# Designing a minibinder for a Cytophagales SRPBCC domain-containing protein

Target sequence: MKTTDDIEKRTLTITRTFDVPRALAWDAWTQPEHIAKWWGPKGMKVSIRKHDFREGGEWEYSMPMPNGQEFMSFGKYSRIVKPELIETSANFVPMTEGVTIVATFADKGDKTDFVFKVIHPTEAYCKQQEDMGFFNGWGSVFEGLSKYLLTLV

Starting binder: QEELEKMLEFFLEKDLDPYFFFFVLQDFFEQEGDEEGLRLAQEKFKEIKKSDNPRESVIRLVEELIQ

All structures and outcomes here are computed, and no experiment supports the statements about binding.

## Step 1

Q: How does mutating the binder's phenylalanine 28 to lysine compare with the template (the best design so far, initially the starting binder)?

A: It is predicted to be tolerated, and the template stays. Phe28 only grazes target Asn67 and Gln69, and lysine grazes Gln69, so little seems to depend on this ring.

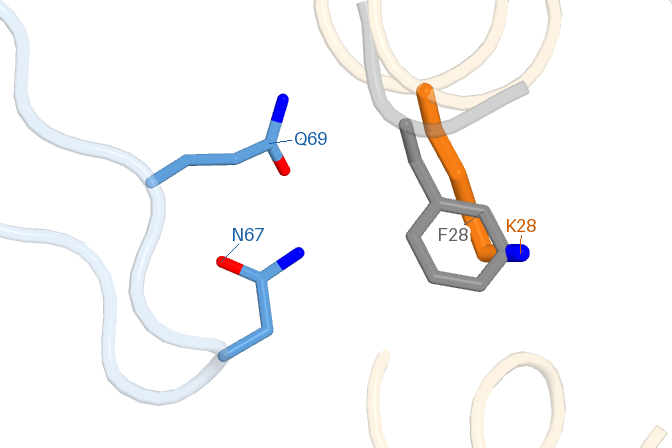
Phenylalanine 28 to lysine beside Asn67 and Gln69, with old side chains gray, new ones orange and target residues blue. Here and below, any dashes link polar atoms that lie close in one sampled model; the text goes by what most predictions agree on, which may be fewer bonds.

## Step 2

Q: What follows from changing phenylalanine 10 to leucine, phenylalanine 23 to methionine and aspartate 27 to isoleucine?

A: Predicted binding is about the same, so none is kept. Leu10 retains target Pro66 but loses Met44 and Met65. Met23 retains target Met95, exchanging Met132 and Gly133 for Phe71. Ile27 trades a hydrogen bond to target Gln69 for packing on Met65 and Pro94. Gains and losses may cancel.

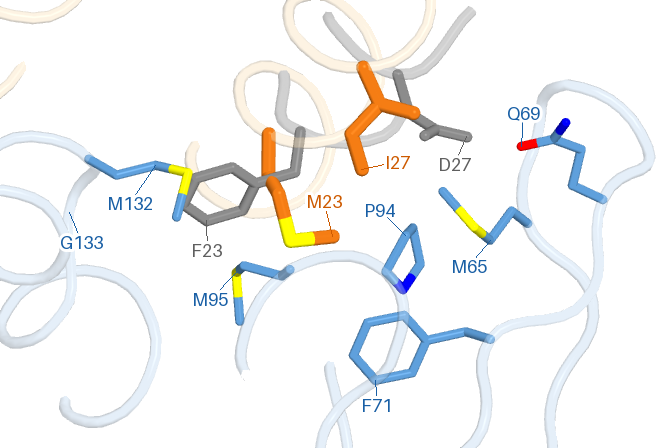
Phenylalanine 23 to methionine and aspartate 27 to isoleucine, near target Gln69, Pro94 and Met95.

## Step 3

Q: What about phenylalanine 28 to threonine with phenylalanine 45 to tyrosine?

A: The pair ranks lower and is dropped. No reliable binding arrangement emerges. Phe45, in the binder's third helix, rests against target Met132 and Gly133, but the contacts cannot show which mutation is responsible.

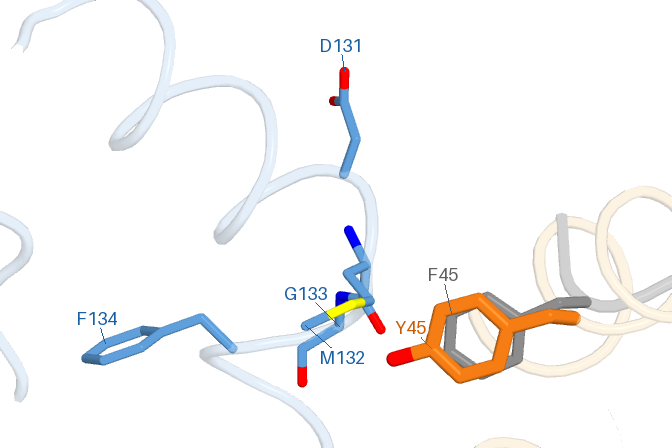
Phenylalanine 45 to tyrosine, overlaid on the earlier pose near target Met132 and Gly133.

## Step 4

Q: How do leucine 16 to aspartate, phenylalanine 23 to leucine and aspartate 27 to lysine fare?

A: The predicted effect is negative, and the template stands. Placement becomes uncertain. The binder's loop residue Leu16 lies against target Gly43 and Met44, where burying a charge could be costly, though the other mutations may contribute.

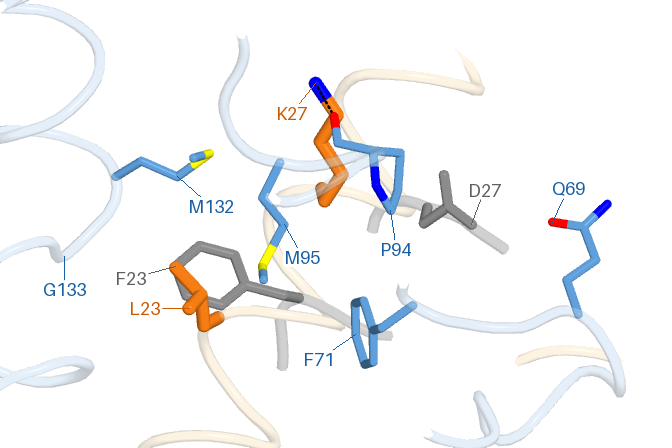
Phenylalanine 23 to leucine and aspartate 27 to lysine, near target Gln69, Met95 and Met132.

## Step 5

Q: What happens on mutating aspartate 15 to glycine, phenylalanine 20 to leucine and phenylalanine 28 to tryptophan?

A: These are predicted to be very damaging and are discarded. The binder cannot be placed reliably. Glycine removes the salt bridge to target Lys42, while leucine may underfill the hydrophobic patch that Phe20 covers at target Pro41, Met44 and Phe71.

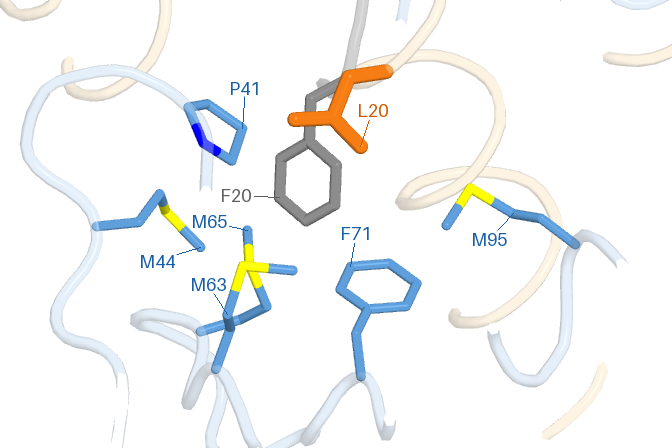
Phenylalanine 20 to leucine among target Pro41, Met44 and Phe71.

## Step 6

Q: What comes of leucine 16 to isoleucine, aspartate 27 to phenylalanine and phenylalanine 45 to histidine?

A: Predicted binding is stronger, making this the template. Ile16 preserves packing on target Gly43 and Met44. Phe27 gives up the hydrogen bond to target Gln69 and covers Pro94, Met95 and Met132. His45 adds hydrogen bonds to target Asn136 and the Met132 backbone, which phenylalanine's ring cannot make. Either gain could matter.

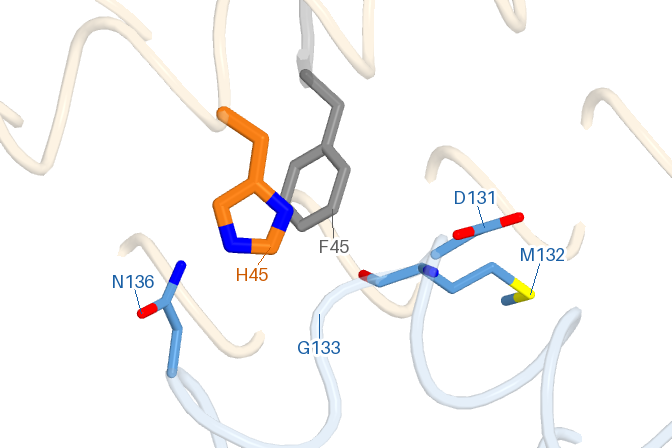
Phenylalanine 45 to histidine beside target Met132, Gly133 and Asn136.

## Step 7

Q: Where do tyrosine 19 to proline, phenylalanine 23 to alanine and glutamate 30 to arginine leave the design?

A: It ranks far lower, so the template remains. No dependable complex is predicted. Proline may distort the binder's second helix where Tyr19 meets target Asn136, and alanine removes the ring covering target Met95, Met132 and Gly133.

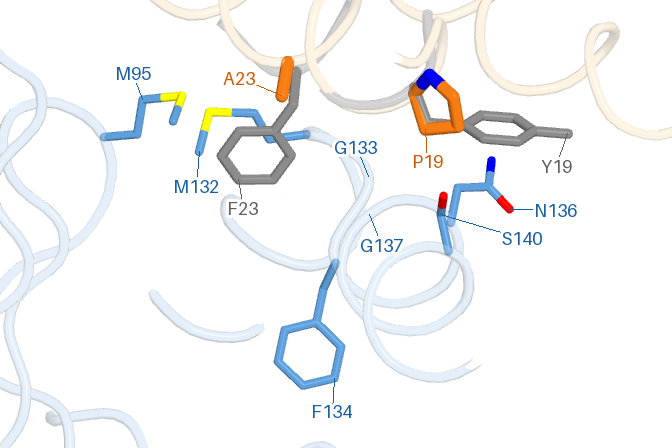
Phenylalanine 23 to alanine and tyrosine 19 to proline, near target Met95, Met132 and Asn136.

## Step 8

Q: What is the effect of isoleucine 16 to phenylalanine, phenylalanine 27 to leucine and glutamate 30 to alanine?

A: The predicted effect is strongly negative, and none carries forward. The binder's position is unresolved. A ring may crowd target Gly43 and Met44, Leu27 offers less surface, and Ala30 cannot reproduce glutamate's hydrogen bond to target Gln128.

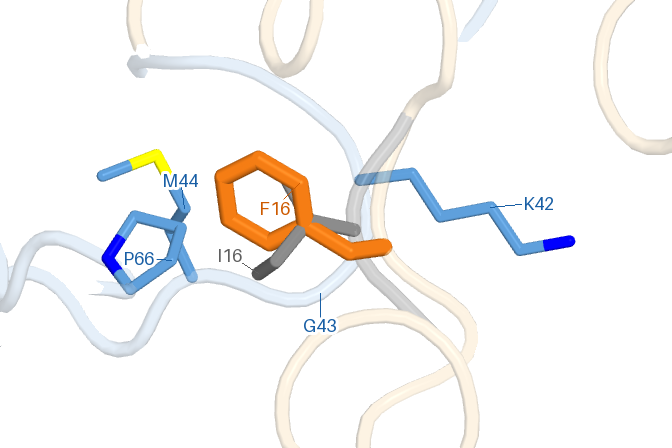
Isoleucine 16 to phenylalanine beside target Gly43 and Met44.

## Step 9

Q: How does the binder respond to aspartate 17 to asparagine, glutamine 26 to asparagine and glutamate 30 to tyrosine?

A: The set is predicted to be very harmful and is rejected. No convincing arrangement appears. All three original residues form hydrogen bonds with the target: Asp17 with Lys42 and Ser140, Gln26 with the Met132 backbone, and Glu30 with Gln128. Altered charge or reach could disturb these.

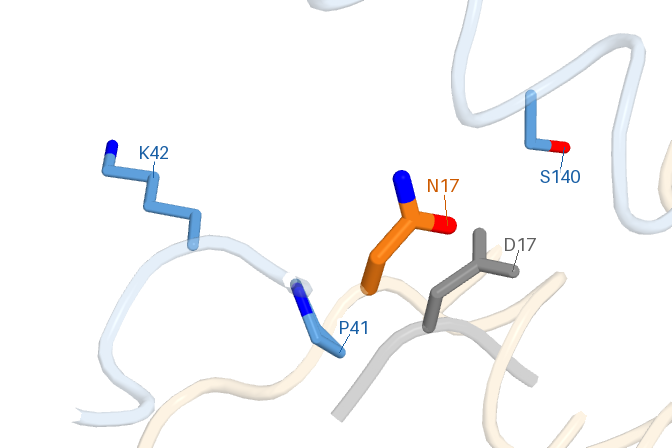
Aspartate 17 to asparagine near target Lys42 and Ser140.

## Step 10

Q: What about glutamate 3 to glutamine, phenylalanine 10 to tyrosine and lysine 14 to leucine, in the first helix?

A: Predicted binding is much weaker, leaving the template unchanged. The model finds no reliable fit. Phe10 lies along target Pro64, Met65 and Pro66, while Glu3 and Lys14 hardly reach the target. The contacts leave the cause unclear.

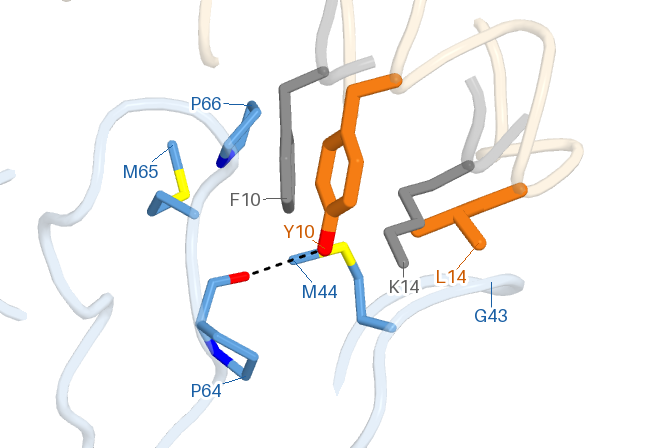
Phenylalanine 10 to tyrosine and lysine 14 to leucine, near target Gly43, Met65 and Pro66.

## Step 11

Q: What results from phenylalanine 27 to glutamate, phenylalanine 28 to tyrosine and lysine 49 to leucine?

A: The combination is predicted to be advantageous and becomes the template. The binder shifts. Glu27 retains target Pro94 but loses Met95 and Met132, and Tyr28 brushes target Asn67 and Gln69. Leu49 keeps lysine's packing on target Asn136, adding a backbone hydrogen bond there and contact with Gly133. The binder's Phe20 regains target Met44, so the benefit may come from overall reseating.

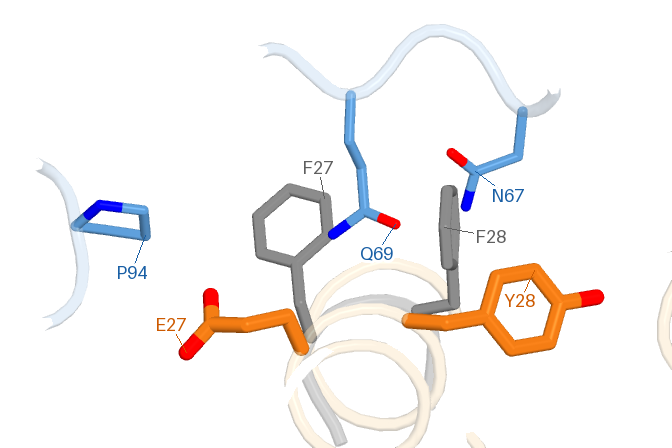
Phenylalanine 27 to glutamate and phenylalanine 28 to tyrosine near target Asn67, Gln69 and Pro94, with the old binder overlaid on the new pose.

## Step 12

Q: How do phenylalanine 22 to serine and glutamate 36 to lysine compare?

A: They rank higher, and both join the template. Neither position touches the target consistently, before or after. The binder's His45 moves its hydrogen bond from the backbone of target Asp131 to that of Met132, but the contacts do not explain the gain.

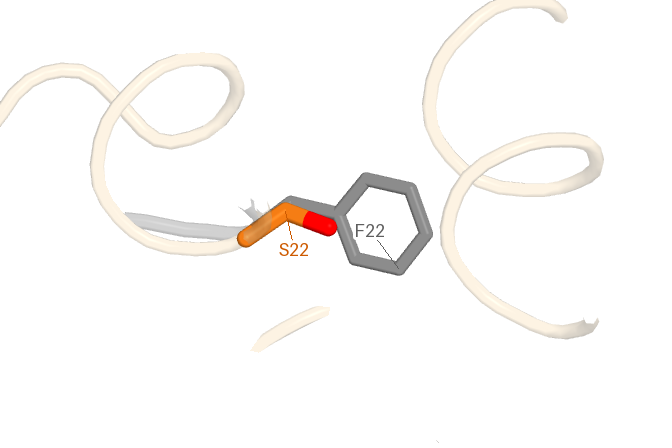
Phenylalanine 22 to serine, with no target residue close enough to draw.

## Step 13

Q: What happens with isoleucine 16 to tyrosine and glutamate 27 to phenylalanine?

A: They are predicted to be harmful and are dropped. Phe27 adds target Met65, but Tyr16 loses target Gly43, and the binder's Phe20 loses target Met44 and Met63. Since Phe27 belonged to an earlier template, a bulky ring at 16 is the likelier cause.

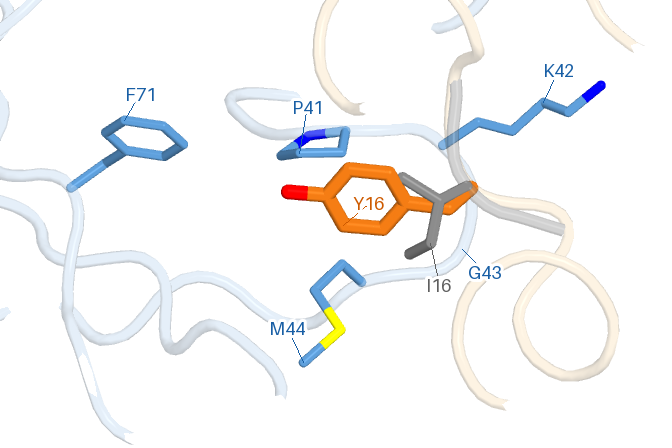
Isoleucine 16 to tyrosine beside target Gly43 and Met44.

## Step 14

Q: How do lysine 14 to leucine and leucine 49 to aspartate fare?

A: Predicted binding is far weaker, so the template holds. Placement is unreliable. Short, charged aspartate may poorly replace leucine against target Gly133 and Asn136. However, Leu14 also appears in step 10 and could be responsible.

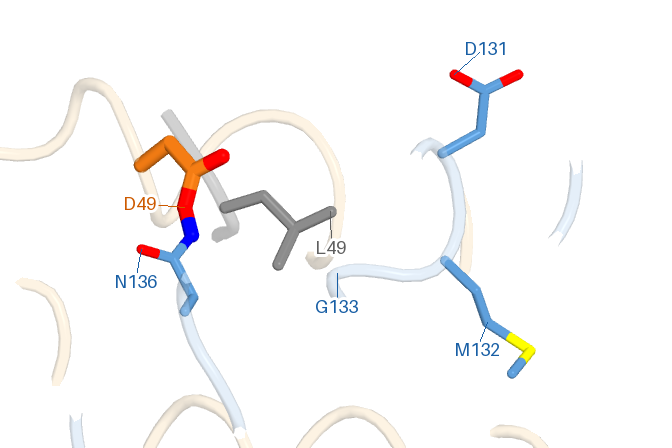
Leucine 49 to aspartate near target Gly133 and Asn136.

## Step 15

Q: What follows from phenylalanine 10 to glutamine with histidine 45 to tyrosine?

A: The pair is predicted to be harmless, ranking level with the template, which stays. Gln10 loses target Met44 and Met65 but packs on Pro66 and hydrogen-bonds to its backbone. Tyr45 keeps histidine's bond to the target's Met132 backbone and adds packing there.

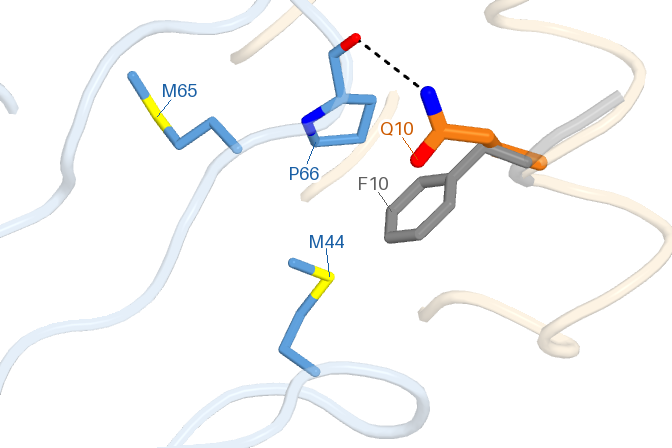
Phenylalanine 10 to glutamine near target Met44, Met65 and Pro66.

## Step 16

Q: What does phenylalanine 10 to glutamine do alone?

A: It is predicted to be helpful and is kept. Glutamine's amide again bonds to the target's Pro66 backbone, apparently outweighing the lost aromatic packing. The binder's Met7 gains target Pro66 and Asn67, and its Phe20 gains Met65. By comparison, Tyr45 seems to cancel this benefit in step 15.

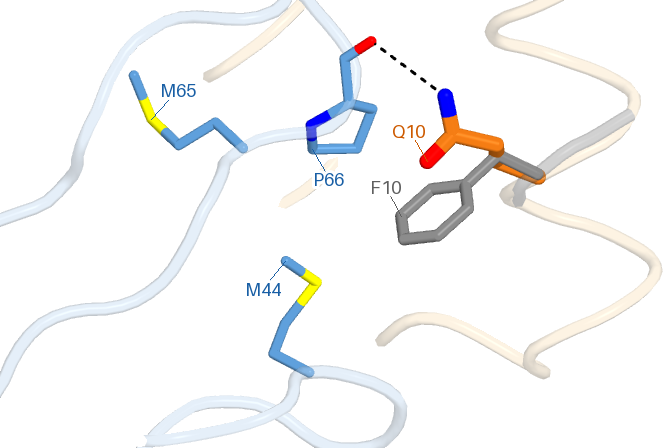
Phenylalanine 10 to glutamine beside target Met44, Met65 and Pro66.

## What this target wants

The best design comes from step 16 and ranks far above the start, with a confidently predicted interface.

Final binder: QEELEKMLEQFLEKDIDPYFFSFVLQEYFEQEGDEKGLRLAQEKHKEILKSDNPRESVIRLVEELIQ

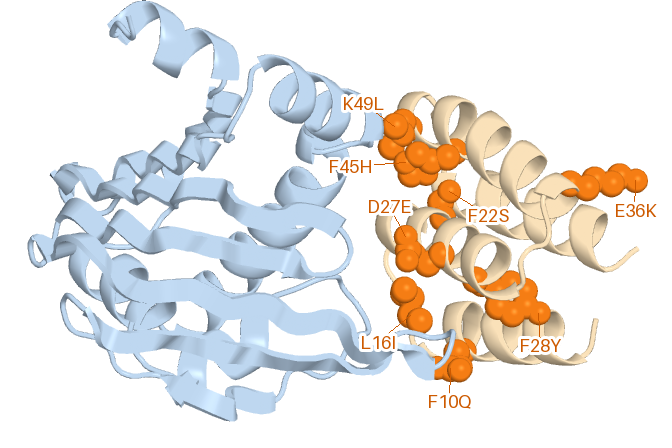
The final complex, with the target pale blue, the binder pale orange and side chains that differ from the start as orange spheres.

The predictions favor a hydrophobic core on the binder's second helix. Phe20 covers target Pro41, Met44, Met63, Met65, Phe71 and Met95. Phe23 covers target Pro94, Met95 and Met132, and Val24 meets Met65, Pro66 and Asn67.

Around this core, they favor precise polar partners: Gln10 for the target's Pro66 backbone, Asp15 for Lys42, Asp17 for Lys42 and Ser140, and His45 for the Met132 backbone. An aliphatic residue suits binder position 16, while Tyr19 and Leu49 flank target Asn136. Binder positions 27 and 28 accept varied chemistry.

Lower-ranking designs suggest avoiding charge or rings at binder position 16, proline at 19, leucine at 14 or 20, leucine or alanine at 23, aspartate at 49, and loss of the acids at 15 and 17. These warnings are tentative, because each mutation is tested only alongside others.